# Fitting an antibody to an iron-sulfur cluster assembly accessory protein

How does an antibody grip a surface where greasy side chains lie beside arginines, acids and histidines? Covering hydrocarbon releases water, but burying a polar group is costly unless it finds a partner. Our target, an iron-sulfur cluster assembly accessory protein from a Chloroflexota bacterium, poses this problem.

Target sequence: MPLIFTERARAALKRLLDETEHEPGQVIRMRSDVHGHYHLVLGARQEDDQAVEHEGEVVLVIKASVGAHLAEHLRGAELDILETAEGPVLDVPKVQEGR

Starting antibody Fv: VH: QVQLVQSGAEVKKPGSSVKVSCKASGGNFSRSSIGWVRQAPGQGLEWVGSVLPIYGTTNYARKFQGRVTITADKSSNIAYMELTSLRFEDTAVYYCAREESPGPGLSGIGDDSDMEVWGQGTTVTVSS VL: QSALTQPPSASGSPGQSVTISCTGTYNDVIKYGDVSWYQQHAGKVPKLMIFEDSRRPSGVPDRFSGSKSGNTASLTVSGLQAEDEADYYCSSYAYSLGSLVFGGGTKLTVL

Structure prediction before any mutation:
Amino acid sequence: MPLIFTERARAALKRLLDETEHEPGQVIRMRSDVHGHYHLVLGARQEDDQAVEHEGEVVLVIKASVGAHLAEHLRGAELDILETAEGPVLDVPKVQEGR
Amino acid sequence: QVQLVQSGAEVKKPGSSVKVSCKASGGNFSRSSIGWVRQAPGQGLEWVGSVLPIYGTTNYARKFQGRVTITADKSSNIAYMELTSLRFEDTAVYYCAREESPGPGLSGIGDDSDMEVWGQGTTVTVSS
Amino acid sequence: QSALTQPPSASGSPGQSVTISCTGTYNDVIKYGDVSWYQQHAGKVPKLMIFEDSRRPSGVPDRFSGSKSGNTASLTVSGLQAEDEADYYCSSYAYSLGSLVFGGGTKLTVL
Repeated sequence: MPLIFTERARAALKRLLDETEHEPGQVIRMRSDVHGHYHLVLGARQEDDQAVEHEGEVVLVIKASVGAHLAEHLRGAELDILETAEGPVLDVPKVQEGR
Repeated sequence: QVQLVQSGAEVKKPGSSVKVSCKASGGNFSRSSIGWVRQAPGQGLEWVGSVLPIYGTTNYARKFQGRVTITADKSSNIAYMELTSLRFEDTAVYYCAREESPGPGLSGIGDDSDMEVWGQGTTVTVSS
Repeated sequence: QSALTQPPSASGSPGQSVTISCTGTYNDVIKYGDVSWYQQHAGKVPKLMIFEDSRRPSGVPDRFSGSKSGNTASLTVSGLQAEDEADYYCSSYAYSLGSLVFGGGTKLTVL
């Protein structure tokens, strides 16, 4: 099951990519850190990454293992991106305990 | 340039609580998760939990749910781990560890690299 | 009691290669997780050597390599040096447990 991002999130990612100085071939990449938390980073698409598009353009890539894990956790719930004074953060819906 | 300095050693009685602090300097405290790992004498590493300060989200090892609370104070750049109802088997060195990444650019995104810095450890001894 | 099983010890002579395995007790602990490897010298804090299965943090020599096949991850240390003598721990997100876990550790001896 693919991850689903809100249109607001995809538009925010497009804006973020356009506003961020980057080399050709760099993209916004979503990955988990070694403590089990998710981050957006600027990096190169890896071979098994899944792509998220906005208006025909790749705006985010996700490591396949992260994408599979989140898709199972979210069961179709949409991911959003919140723009904060400290930068963009993922708004991952919380699954009720015991589900 | 990320550094983690932990609070000093503690001697506690069974049934009491301990709160260990981890002061971070450098990097982006809010965007960098802080994990807590313990190591009992002569034993391996055991994950306790973690916090991502920007949202206050936590992950706790199942073994510690109900007894551990991990928090972060963004204004002081200090993370805390509190463990309650202490038992003899909680005797261990408790480490905080933090992802060291270059600070975010103007857009708040860091580079896709991962370096991890560990605090010096806090020895917690539970004895009667 | 670890969800990740490592051999308790490994050894090799200077210049040789040694591979340390890390196998998930549950079907998908390694297969669908991000595996990390840590080095800990006696009396020192652990150091991250491998993340995201096979990536090295800056400053880690390329003679340390990580790989994953099915539910088994491997750390290979090539060109063994005396300084590589340490305890090595794998870690992964244990999906079935909903938490991050460490293996029991492997004491690597350089002969």

Every structure and outcome here is computed, and none is measured. Numbering runs sequentially along each chain, rather than by an antibody scheme. Binder residues are marked VH or VL, and unmarked residues are the target's. The starting Fv is our first lead.

## 1. VH 50, VL 55 and VL 95

Were the binder to carry VH p.Ser50Trp, VL p.Arg55Leu and VL p.Tyr95Glu, how would it fare? Likely far worse than the current lead.

In the lead, VH Ser50 hydrogen-bonds to His37 and the His35 backbone, VL Arg55 sits near Arg29 and Arg31, and VL Tyr95 rests against His69. The variant has no reliable placement on the target, and we cannot single out a culprit.

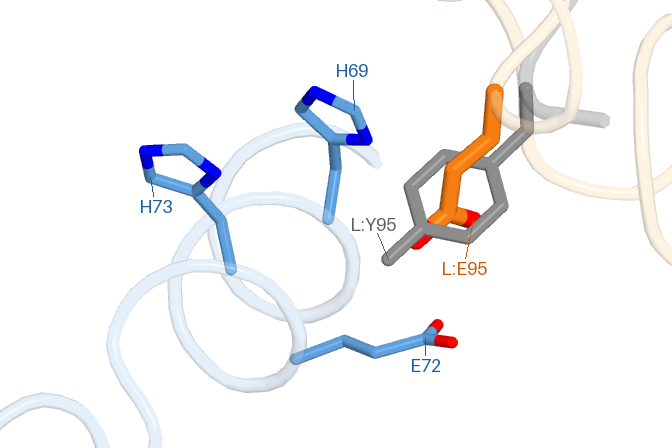
VL p.Tyr95Glu is overlaid on the earlier pose near His69, Glu72 and His73, with the old side chain gray, the new orange and target residues blue. Dashes in these pictures mark polar contacts in a single prediction; the text follows the consensus of the predictions, so the two can differ.

## 2. VH 35

Should we expect VH p.Gly35Lys to boost binding? No, a steep decline is predicted.

This CDR-H1 glycine only grazes His35, and with lysine no dependable pose emerges. There is probably no room for a long, charged side chain.

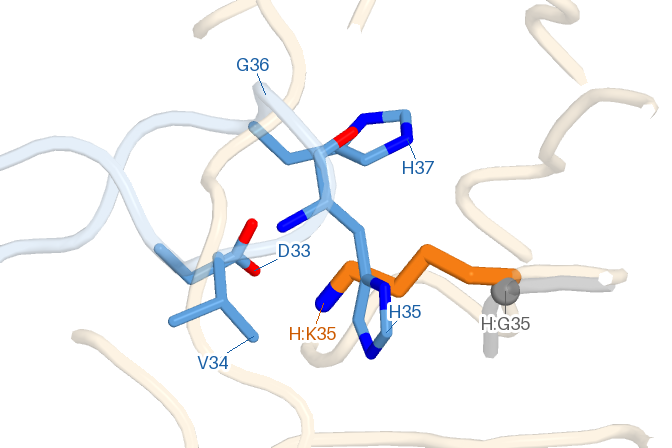
VH p.Gly35Lys is overlaid on the earlier pose beside target residues Asp33 to His37.

## 3. VH 57

Is VH p.Thr57Tyr bad news for binding? No, the prediction is neutral.

Either residue merely brushes His37 from CDR-H2, so the ring seems to add little. Elsewhere, VH Ser50 settles against His35 while contacts with Glu86, Val89 and Val34 lapse. We keep threonine.

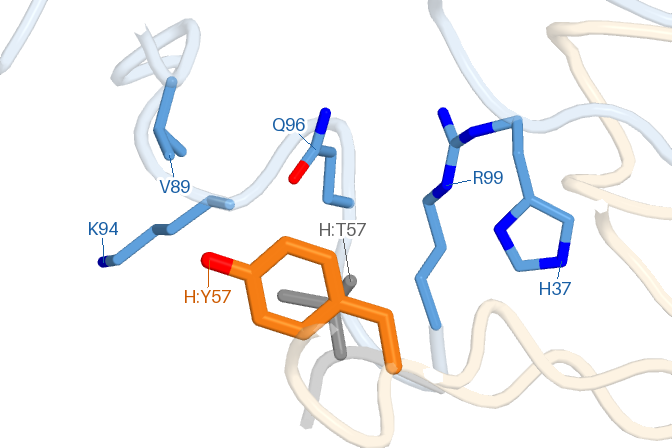
VH p.Thr57Tyr is shown with His37, Val89 and Lys94.

## 4. VH 110, 112 and 116

With VH p.Gly110Pro, p.Asp112Asn and p.Glu116Asp, would you call the binder stronger or weaker? Neither; it is predicted to be comparable.

These CDR-H3 positions give up backbone hydrogen bonds to Leu42, salt bridges to Arg29 and Arg31, and a hydrogen bond to His35. The pose shifts and VL Tyr93 meets His35, but that hardly explains why such losses are tolerated. The lead stands.

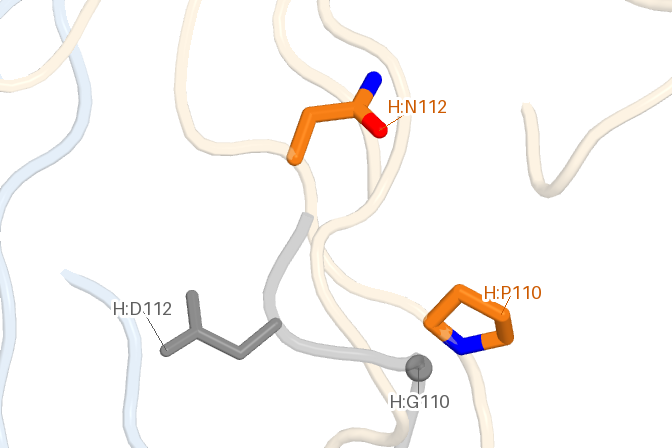
VH p.Asp112Asn and p.Gly110Pro are shown with the old binder overlaid on the new pose and no target residue close enough to draw.

## 5. VH 33, 50 and 52

How would a variant carrying VH p.Ser33Arg, p.Ser50Arg and p.Leu52Ile compare with the current lead? It would likely bind far worse.

All three original residues touch His37, and VH Ser33 also hydrogen-bonds to Asp33. The variant finds no trustworthy pose. Two arginines may crowd this snug patch, though their effects are not separated.

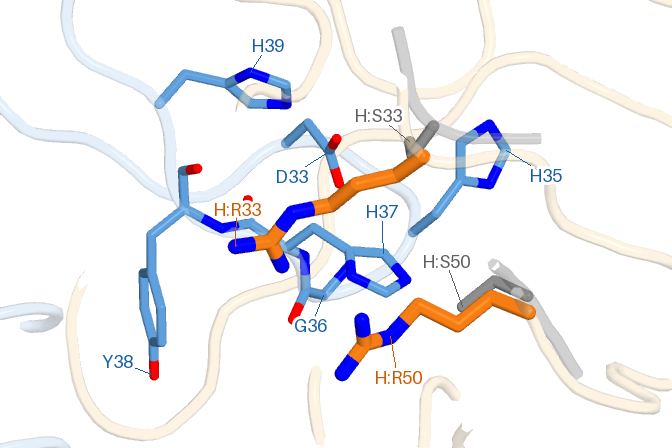
VH p.Ser33Arg and p.Ser50Arg are overlaid on the earlier pose near Asp33, His35 and His37.

## 6. VH 54

Should VH p.Ile54Tyr improve binding? No, expect little change.

The CDR-H2 isoleucine leans on Val89, whereas tyrosine leans on Thr84. Despite a few new contacts elsewhere, this looks like an even trade, and isoleucine stays.

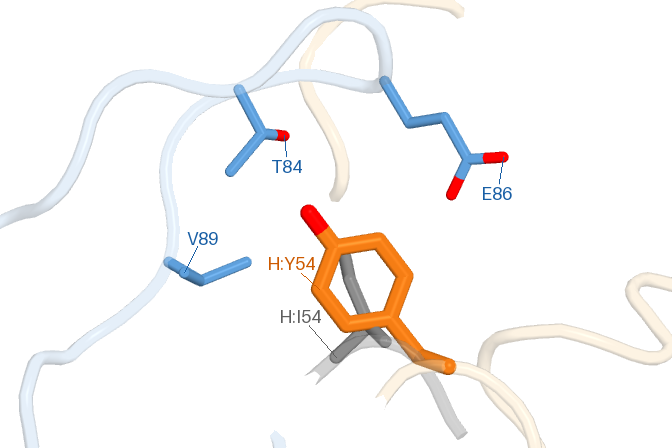
VH p.Ile54Tyr is shown with Thr84, Glu86 and Val89.

## 7. VH 108, VH 109 and VL 34

Do VH p.Gly108Val, VH p.Ile109Leu and VL p.Asp34Tyr spell trouble? No, predicted binding rises, and this variant becomes the current lead.

In CDR-H3, VH Val108 covers Leu16 and Pro88, where glycine made only glancing contact. VH Leu109 stays among Leu16, Ile28, Leu40 and Leu42 and adds Thr20. In CDR-L1, VL Tyr34 trades aspartate's hydrogen bonds and Lys63 salt bridge for packing against Arg31, Ser32, Lys63 and Val66. Greater hydrophobic burial plausibly helps, but this variant alone cannot divide the credit.

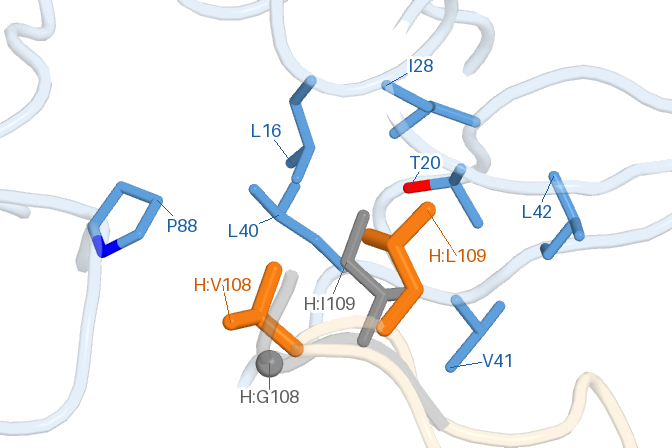
VH p.Ile109Leu and p.Gly108Val are shown with Leu16, Ile28, Leu40, Leu42 and Pro88.

## 8. VL 34

If we make the reversal VL p.Tyr34Asp, is the binder stronger or weaker? Weaker, by prediction.

Aspartate restores the Lys63 salt bridge but loses the ring's contacts with Arg31, Ser32 and Val66. Broad packing seems worth more here than one charge pair, so tyrosine stays.

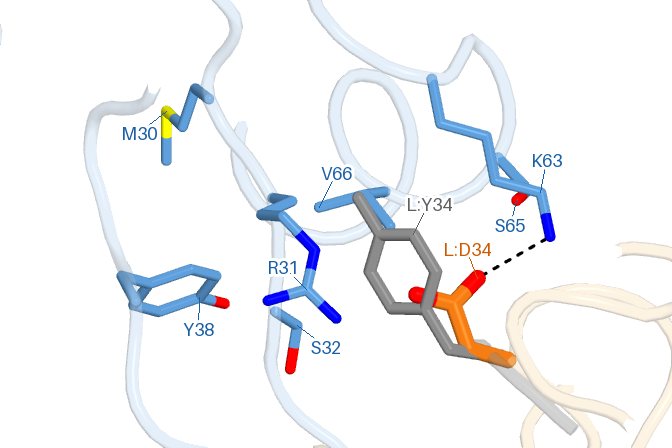
VL p.Tyr34Asp is shown with Arg31, Ser32, Lys63 and Val66.

## 9. VH 111

Were the binder to carry VH p.Asp111Phe, how would it fare? Likely worse than the current lead.

Both residues only skim Val41 and Leu42, and aspartate also skims Arg31. The mutation may sacrifice a useful negative charge without burying the ring, though these faint contacts settle little.

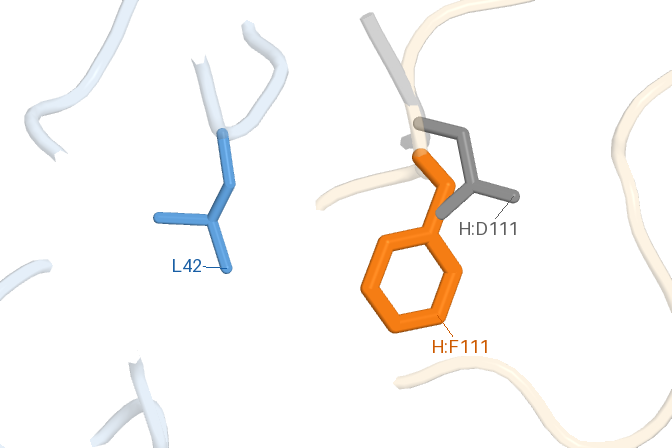
VH p.Asp111Phe is shown beside Leu42.

## 10. VH 109

Should we expect a boost from VH p.Leu109Ile? No, expect a decline.

Isoleucine keeps most neighbors but exchanges Leu40 for Val41, and the salt bridge from VH Lys74 to Glu86 disappears. The two residues are isomers, so shape probably matters: leucine, branching farther from the backbone, appears to fit better and is retained.

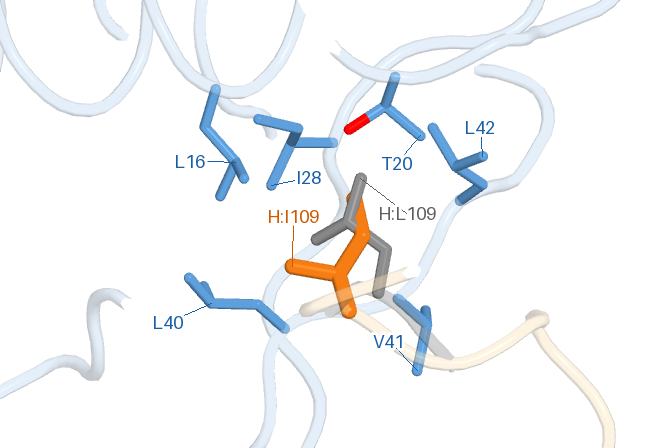
VH p.Leu109Ile is shown with Leu16, Ile28, Leu40, Val41 and Leu42.

## 11. VL 55

Is VL p.Arg55Gln bad news? Yes, predicted binding suffers.

This CDR-L2 arginine lies near Arg29 and Arg31, so removing its charge ought to ease repulsion. Yet glutamine makes no lasting contact, VL Tyr34 leaves Arg31, and VH Trp47 leaves His35. Arginine may support the surrounding arrangement, and it stays.

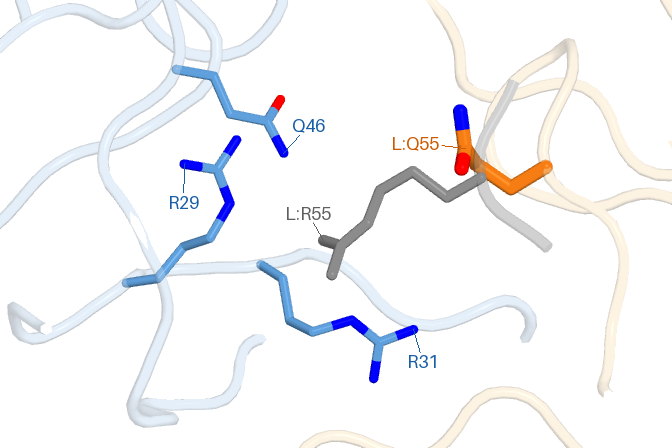
VL p.Arg55Gln is shown with Arg29, Arg31 and Gln46.

## 12. VL 93

Would you call the VL p.Tyr93Gly variant stronger or weaker? It is predicted to be stronger, and becomes the current lead.

Neither residue holds on to the target, but their CDR-L3 neighbors respond. VL Tyr95 gains Leu70 and a hydrogen bond to the Pro93 backbone, while the VL Ser96 backbone bonds to His69. Removing the ring may free the loop to settle, outweighing lost contacts with Glu86 and His35.

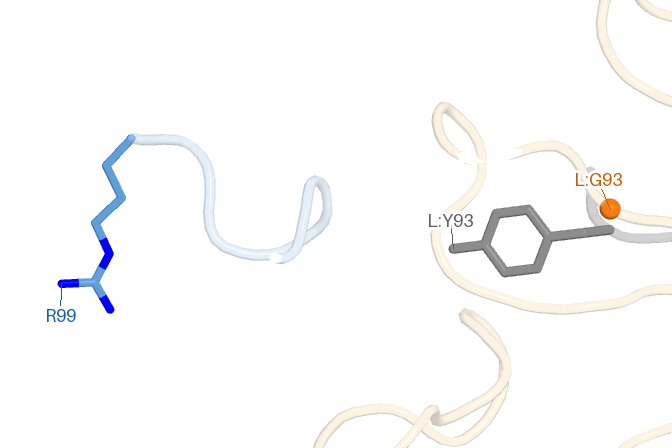
VL p.Tyr93Gly is shown with Arg99.

## 13. VH 55

How would the binder fare with VH p.Tyr55Thr? Likely better, so we take this variant as the current lead.

Threonine rests on Val89 just as tyrosine did. Meanwhile VH Arg31 bonds to the Pro88 backbone, and VH Ile54 and VH Lys74 regain Glu86. The smaller CDR-H2 side chain perhaps lets that target loop approach.

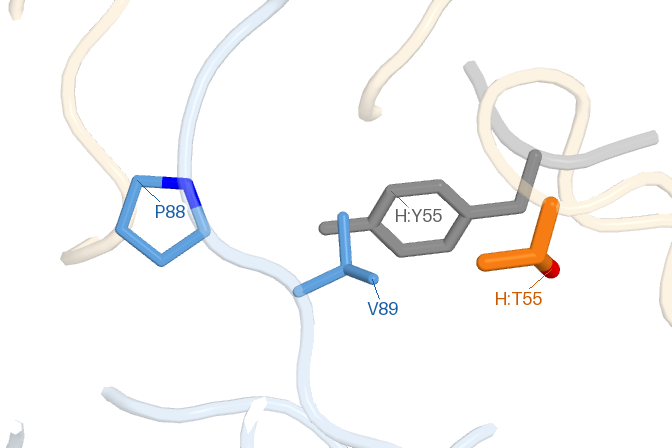
VH p.Tyr55Thr is shown with Pro88 and Val89.

## 14. VH 50

Should we expect VH p.Ser50His to boost binding? No, a large drop is predicted.

Histidine keeps serine's hydrogen bonds and adds packing along His35, Gly36 and His37. However, VH Ser33 and VH Gly35 lose their hydrogen bonds to His35. The added ring apparently disturbs a well-fitted network.

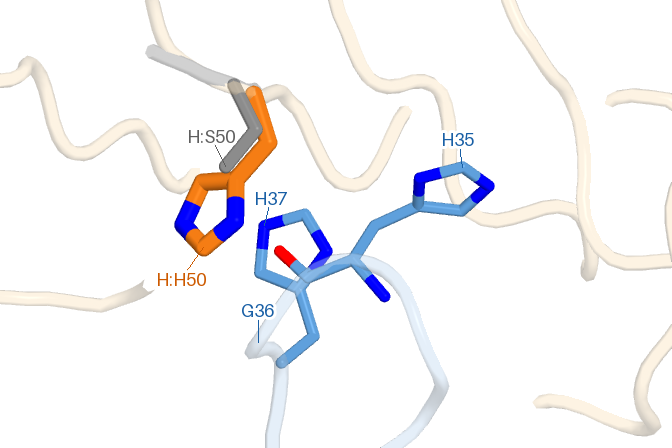
VH p.Ser50His is shown with His35, Gly36 and His37.

## 15. VH 50, VH 112 and VL 98

Are VH p.Ser50Gly, VH p.Asp112Ile and VL p.Gly98Lys bad news together? Yes, predicted binding suffers badly.

The mutations remove the serine hydroxyl and the salt bridges to Arg29 and Arg31, and put lysine where glycine just reached Val95. No convincing pose results, and blame cannot be assigned. Still, glycine adds no bulk, so crowding at VH 50 cannot explain every setback involving that position.

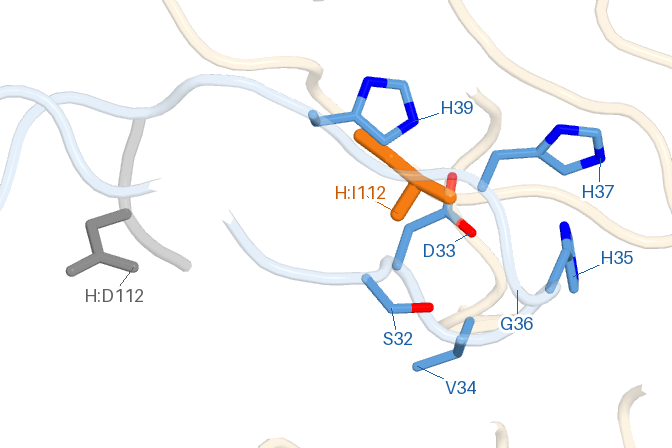
VH p.Asp112Ile is overlaid on the earlier pose, with Asp33, Val34, His35 and His37 among the residues drawn.

## What does this target want?

The best design is variant 13, predicted to bind far better than the start. It carries VH p.Tyr55Thr, p.Gly108Val and p.Ile109Leu, with VL p.Asp34Tyr and p.Tyr93Gly.

Final Fv: VH: QVQLVQSGAEVKKPGSSVKVSCKASGGNFSRSSIGWVRQAPGQGLEWVGSVLPITGTTNYARKFQGRVTITADKSSNIAYMELTSLRFEDTAVYYCAREESPGPGLSVLGDDSDMEVWGQGTTVTVSS VL: QSALTQPPSASGSPGQSVTISCTGTYNDVIKYGYVSWYQQHAGKVPKLMIFEDSRRPSGVPDRFSGSKSGNTASLTVSGLQAEDEADYYCSSGAYSLGSLVFGGGTKLTVL

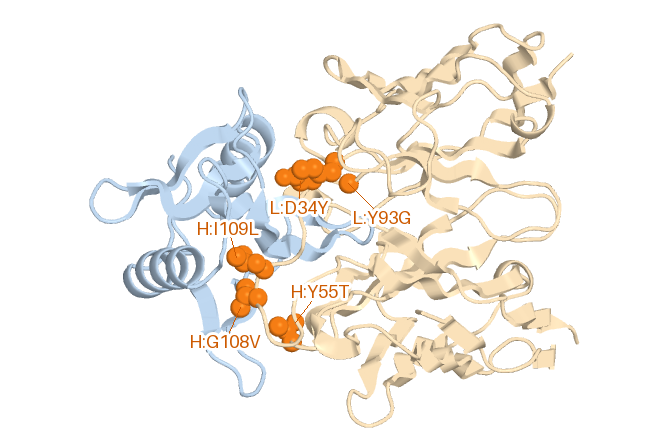
The final complex shows the target in pale blue, the binder in pale orange and side chains changed from the start as orange spheres.

The predictions favor leucine at VH 109 in the hydrophobic patch around Leu16, Ile28, Leu40 and Leu42, and tyrosine at VL 34 against Arg31, Ser32 and Val66. VH Val108 adds packing, though its contribution is never isolated. Around His35 and His37, they favor keeping the small hydrogen-bonding set of VH Ser33, Gly35 and Ser50. Acidic VH Asp112, VH Asp114 and VL Glu52 meet the target's arginines, although one variant tolerates asparagine at VH 112.

Glycine at VL 93 and threonine at VH 55 are preferred to tyrosine, apparently because neighbors such as VL Tyr95 then engage more fully. The predictions argue against bulk beside His35, phenylalanine at VH 111, and removing VL Arg55 merely because it faces like charges.